Side-chain changes in a nanobody modelled against a DUF6894 protein

The starting design was a 123-residue nanobody (VHH) set against a DUF6894 family protein from Phyllobacterium, or possibly one domain of it. Its CDR2 loop lay along an acidic helical surface, while CDR3 reached the neighbouring strands and loops. All structures and binding effects described here were inferred by computation, and none was observed experimentally. Numbering is sequential along each chain and follows no antibody scheme.

Target sequence: MFQKRKECMGRYYFDLENGDGKTLDEEGVELADHAGAIKEASRIVTDLARDELMEIGKGKIWLTIRKSDGNILAVASLVFDTKYIDHQPVGES

Starting nanobody: QVQLVESGGGLVQAGGSLRLSCAASESTLSFRLMGWFRQAPGPEREFVATIRTRSGGEYYRNSVKGRFTISRDNAKNTVYLQMNNMKPEDTAVYYCAASNSYLLMSPSQVDYWGQGTQVTVSS

The predicted pose of the binder on its target:
């Protein structure tokens, strides 16, 4: 090949697992390289955790980066928990 | 029924700027994510940018990073796409999208679509 595509550019799939179950990414997104995909997964996980913290105050998030060949590149995960110590229940309002 | 109404599309010279708006018929906070997809001549709509309505987390297609900025104004139930340094390859119909999925980076994750607004970048 006289000119190759940048081998790092590819389509990556972000499969989510959390307390509500699994959400598979069927379409994926084009990203510059593996490092870019891992950085994007980290951003997604931390942003999603921020949203869930404000709503529930606890959660588990597993975000699996799947490559176009089906192989797993990486998993970004976060477990967050807020434990009440005061022995008084927090009412939902 | 949810309605999303895009505005701000049109013709712009390469290197120019446009700002798209998407007004939602109900609170933008009723969705986890809102954003923009585009369809050039061809079969598929592609992800452009999405924003988490509560936290404001922004996600961009790699080819528009640094040039496009998504934002929201929840008080006006509106999401914006500021498009700077536009290129002919940005020519497409731009669609507003809203979703209660945890992610919004593919068309299959969209719950509601707008009607689309044409953006044309002339060289």
């Amino acid at each position: 090949m006289f000119q190759k595509r940048k081998e790092c550019m590819g389509r990556y799939y972000f499969d989510l697992e959390n307390g509500d179950g699994k959400t598979l990414d069927e379409e994926g997104v084009e990203l510059a390289d593996h490092a870019g995909a891992i950085k994007e997964a980290s951003r997604i996980v931390t942003d999603l955790a921020r949203d869930e913290l404000m709503e529930i105050g606890k959660g588990k998030i597993w975000l699996t980066i799947r490559k176009s060949d089906g192989n797993i590149l990486a998993v970004a995960s976060l477990v967050f928990d807020t434990k009440y110590i005061d022995h008084q229940p927090v009412g939902e309002s | 029924q949810v309605q999303l109404v895009e505005s701000g599309g049109g013709l712009v010279q390469a290197g120019g700027s446009l700002r798209l708006s998407c007004a939602a018929s109900e609170s933008t906070l009723s969705f986890r994510l809102m954003g923009w997809f585009r369809q050039a001549p061809g079969p598929e709509r592609e992800f452009v940018a999405t924003i988490r309505t509560r936290s404001g987390g922004e996600y961009y297609r790699n080819s528009v990073k640094g040039r496009f900025t998504i934002s929201r104004d929840n008080a006006k139930n509106t999401v914006y796409l500021q498009m700077n340094n536009m290129k002919p390859e940005d020519t497409a119909v731009y669609y507003c999208a809203a979703s209660n999925s945890y992610l919004l980076m593919s068309p299959s994750q969209v719950d509601y679509w707008g009607q689309g607004t044409q953006v044309t970048v002339s060289s």

Each design was made from the running best and compared with it. The first had glutamine in place of Ser55, a CDR2 residue hydrogen bonded to the target's Asp51. Predicted binding was reduced, and no reliable pose emerged. The longer side chain may have overshot a partner that serine reached at close range.

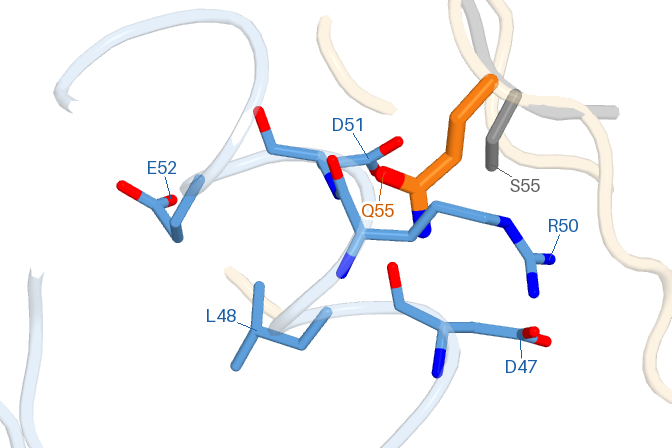
Glutamine (orange) in place of Ser55 (gray), overlaid on the earlier pose, near target Arg50 and Asp51 (blue). Throughout, dashed lines are the polar contacts of just the one model drawn; a bond that most other predictions lack is treated as absent in the text.

Next came aspartate in place of Tyr59 in CDR2. The tyrosine rested against target Arg43, Ile44 and Asp47 and hydrogen bonded to Asp47. This change reduced predicted binding and left the pose uncertain. Aspartate probably offered too little surface to the helix while bringing a negative charge near Asp47.

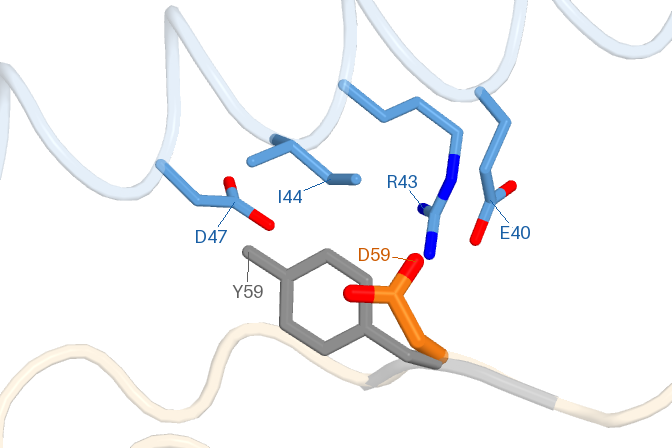
Aspartate in place of Tyr59, overlaid on the earlier pose, with target Arg43, Ile44 and Asp47.

In CDR3, valine was put in place of Met105, which lay against the target's strand residue Val29. Predicted binding was reduced, with no dependable model of the complex. Although also hydrophobic, valine is short and branched and may have lacked the necessary reach.

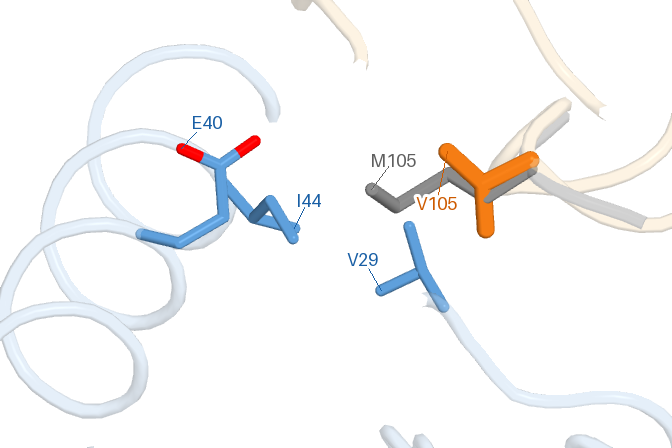
Valine in place of Met105, overlaid on the earlier pose, with target Val29, Glu40 and Ile44.

The following design had aspartate in place of Tyr102. This CDR3 residue touched target Leu16, Asn18, Asp20, Leu48 and Glu52 and hydrogen bonded to Asp20. The result was reduced predicted binding and an unresolved pose. A small carboxylate seemed a poor match for leucines bordered by acidic residues.

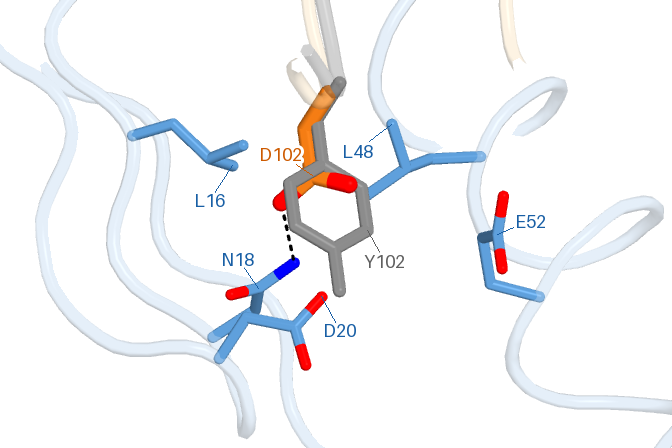
Aspartate in place of Tyr102, with target Leu16, Asp20, Leu48 and Glu52.

Arginine in place of Tyr102 brought the opposite charge to the same leucines and acids. Predicted binding was reduced here too, and the nanobody could not be placed reliably. Any attraction to the acids may have been outweighed by the cost of burying a charge against target Leu16 and Leu48.

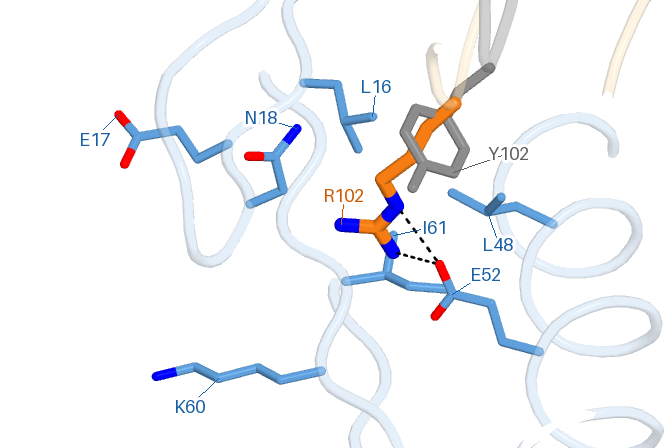
Arginine in place of Tyr102, with target Leu16, Leu48 and Glu52.

Glutamate was then put in place of Ser101, a CDR3 residue with no persistent target contact. Predicted binding improved, and this design became the running best. Glu101 had no persistent contact either. Elsewhere, the nanobody's Arg54 settled against target Asp51 and hydrogen bonded to its backbone, and framework Asn62 met target Ala32. The effect appeared to be indirect, and the contacts did not reveal its cause.

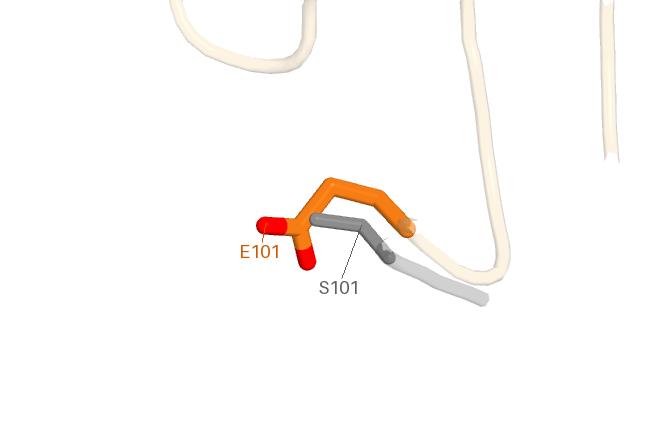
Glutamate in place of Ser101, with no target residue close enough to be drawn.

With Glu101 retained, the next change was tryptophan in place of Tyr59, which still touched target Arg43 and Ile44 and hydrogen bonded to Asp47. Predicted binding was greatly reduced, and no credible pose was found. Tryptophan is aromatic but bulkier and has no hydroxyl, so it probably could not reproduce the tyrosine's fit.

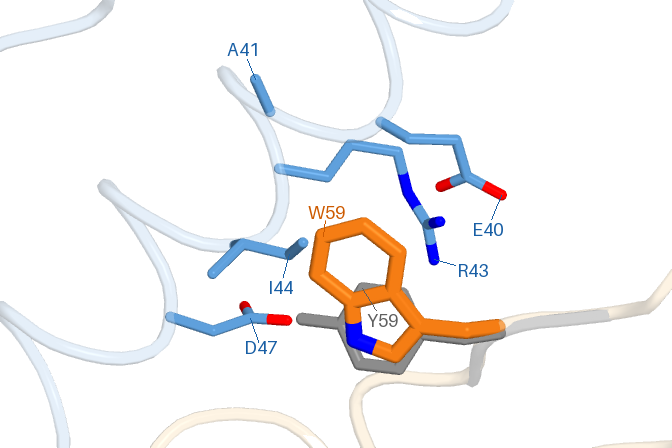
Tryptophan in place of Tyr59, overlaid on the earlier pose, with target Arg43, Ile44 and Asp47.

Another design had serine in place of Arg52 in CDR2. The arginine lay against target Asp47 and Leu48, and in the starting design it had also formed a salt bridge with Asp51. The change reduced predicted binding and gave no settled pose. The likely cause was the removal of both length and positive charge beside an acidic helix.

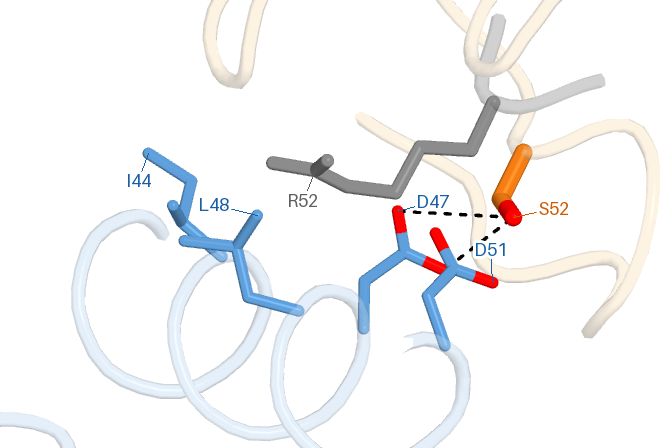
Serine in place of Arg52, with target Asp47, Leu48 and Asp51.

Threonine was tried in place of Tyr102, whose ring contacted target Leu16, Asn18, Leu48 and Glu52 and whose hydrogen bond to Asp20 persisted. A large reduction in predicted binding followed, without a trustworthy pose. Threonine carries a hydroxyl too, but was probably too short and polar to cover the leucines.

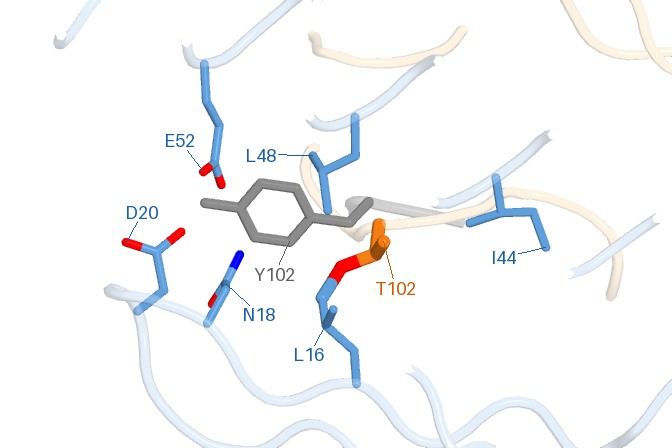
Threonine in place of Tyr102, with target Leu16, Asn18, Asp20 and Leu48.

Further along CDR3, asparagine was put in place of Pro107, which only grazed the target's Glu27. Predicted binding was essentially unchanged, and proline was kept. Asn107 lay against Glu27 and made hydrogen bonds to it, including through the backbone. However, the nanobody's Ser108 lost its bond to Glu27, and its Glu44 came close to that like charge. These gains and losses may have cancelled.

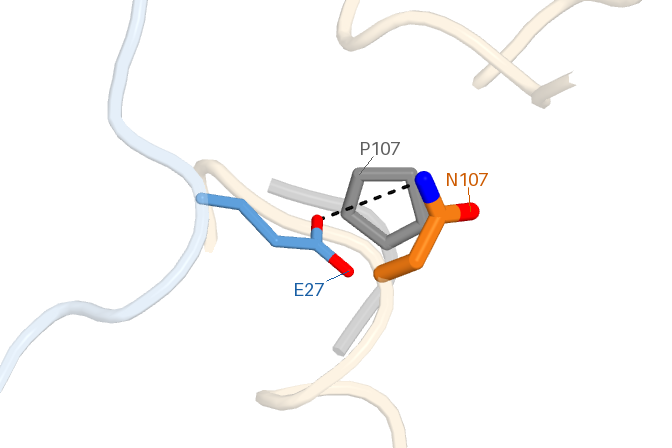
Asparagine in place of Pro107, with target Glu27.

The next design had threonine in place of Arg52, the side chain lying along target Asp47 and Leu48. Predicted binding was sharply reduced, and the pose was indeterminate. As with serine, a short neutral residue presumably could not supply arginine's reach or charge, though the contacts did not explain the larger loss.

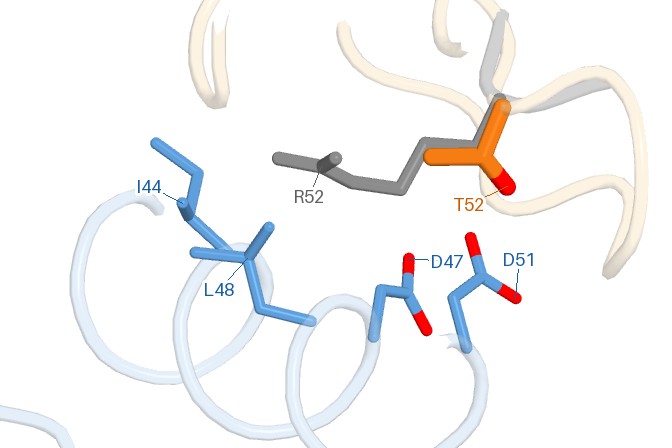
Threonine in place of Arg52, with target Asp47, Leu48 and Asp51.

Tryptophan was then put in place of Glu58, a CDR2 residue joined to target Arg43 by a backbone hydrogen bond. Predicted binding was reduced, and no reliable arrangement was obtained. A backbone bond need not depend on the side chain, so the reason was unclear. The bulky ring may have disturbed the loop, or the negative charge near Arg43 may have mattered.

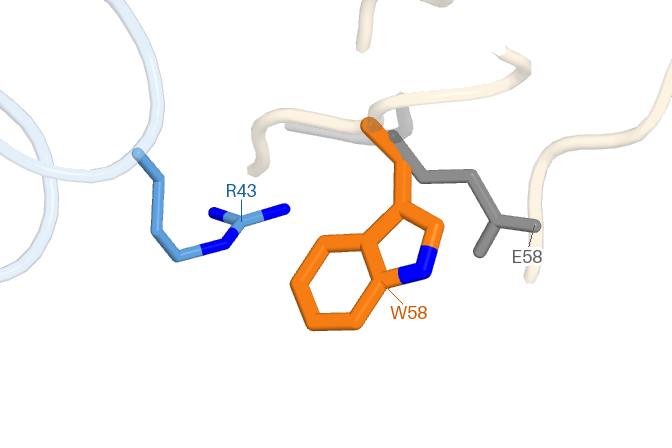
Tryptophan in place of Glu58, with target Arg43.

In CDR3, arginine was put in place of Met105, which by then touched target Val29 and Ile44. This improved predicted binding, and Arg105 joined Glu101 in the running best. The arginine formed salt bridges with target Asp25 and Glu40 and lay against Glu27 and Val29. Its long chain apparently preserved the hydrophobic contact while delivering a positive charge to the surrounding acids. The nanobody's Ser55 also met target Arg50, and its Asn62 hydrogen bonded to the backbone of target Glu30. Meanwhile its Phe47 left target Val29, and its Arg54 lost the recently gained contacts with target Asp51.

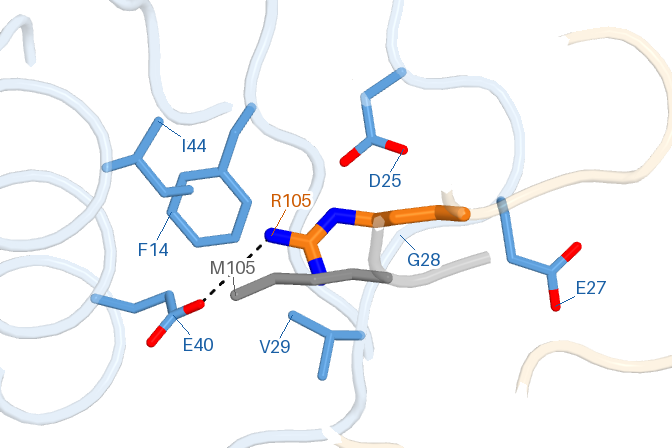
Arginine in place of Met105, with target Asp25, Glu27, Val29 and Glu40.

Phenylalanine in place of Tyr59 removed only the hydroxyl from a residue that touched target Arg43 and Ile44 and hydrogen bonded to Asp47. Predicted binding was greatly reduced, and no dependable pose remained. Because the ring was preserved, this was the clearest indication that the hydroxyl, probably through its bond to Asp47, helped anchor the nanobody.

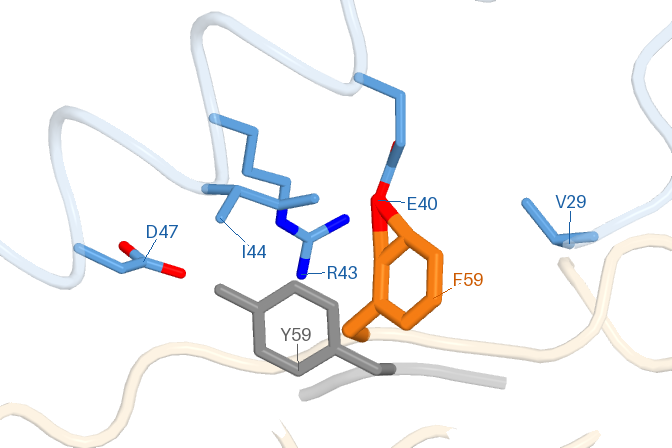
Phenylalanine in place of Tyr59, with target Arg43, Ile44 and Asp47.

Leucine was then put in place of Tyr102, which lay against target Leu16, Asp20, Leu48 and Glu52 and hydrogen bonded to Asp20. Predicted binding was greatly improved, and the change was added to the running best. Leu102 kept contact with target Leu16 and Leu48, gave up Asp20 and Glu52, and met Glu17, Asn18, Lys22 and Thr23, with a backbone hydrogen bond to Thr23. The nanobody's Glu101 now hydrogen bonded to target Thr23, its Gln109 bonded to the backbone of target Leu24, and its Arg54 returned to target Asp51. A side chain smaller than tyrosine but still hydrophobic probably covered the leucines while letting CDR3 close against the target loop.

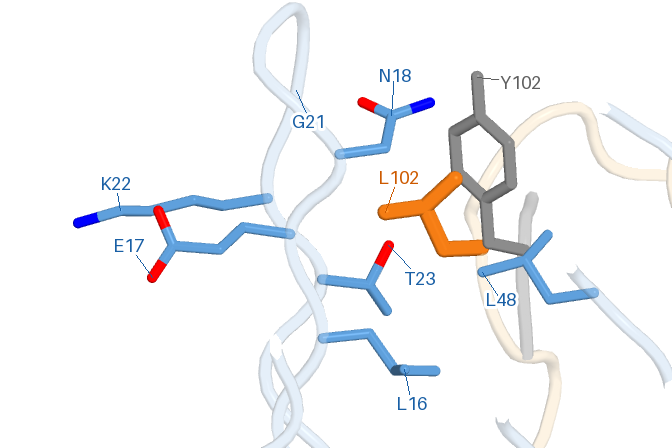
Leucine in place of Tyr102, with target Leu16, Asn18, Lys22, Thr23 and Leu48.

Methionine was tried in place of Leu102, in that site between target Leu16, Leu48 and the loop around Thr23. Predicted binding was about unchanged, so leucine stayed. Met102 made the same contacts, including the backbone hydrogen bond, which suggested that the site accepted either shape of medium-sized hydrophobic side chain.

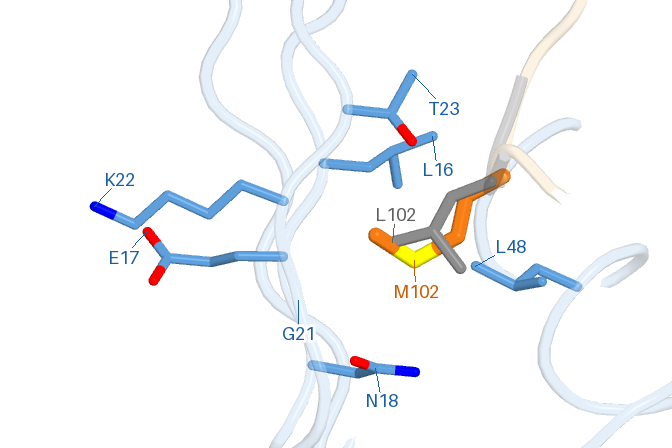
Methionine in place of Leu102, with target Leu16, Asn18, Thr23 and Leu48.

The best design overall carried Glu101, Leu102 and Arg105, all in CDR3. Its predicted binding was greatly improved over the start, and its modelled interface was well defined. Arg105 kept its salt bridge with target Asp25, although the one with Glu40 was no longer seen.

Final nanobody: QVQLVESGGGLVQAGGSLRLSCAASESTLSFRLMGWFRQAPGPEREFVATIRTRSGGEYYRNSVKGRFTISRDNAKNTVYLQMNNMKPEDTAVYYCAASNELLLRSPSQVDYWGQGTQVTVSS

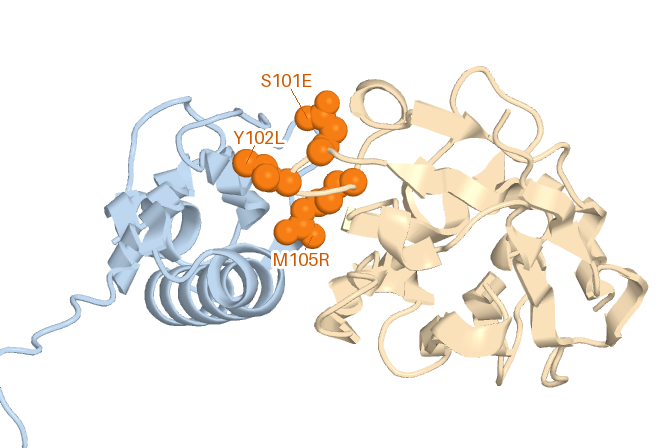
The whole final complex, with the target in pale blue, the nanobody in pale orange and the changed side chains as orange spheres.

Along the target's helical surface, the predictions favored the original CDR2. Tyr59 needed its ring and hydroxyl against target Arg43, Ile44 and Asp47, and the long, positive Arg52 suited target Asp47, Leu48 and Asp51. Ser55 was preferred to glutamine beside target Asp51, and Glu58 to tryptophan beside target Arg43. The nanobody's Arg32 and Arg54 formed salt bridges with target Glu52 and Glu55, respectively, but neither was varied.

In CDR3, the predictions favored leucine or methionine at position 102 against target Leu16 and Leu48, and arginine at 105 across target Val29 toward Asp25. Glutamate was favored at 101, where it eventually reached target Thr23, while 107 accepted proline or asparagine. The changes to avoid were short neutral residues at 52, any of the tested replacements for Tyr59, charged or small polar residues at 102, and valine at 105. Overall, the models favored long positive side chains at the target's acidic patches and an uncharged, hydrophobic one at its leucines.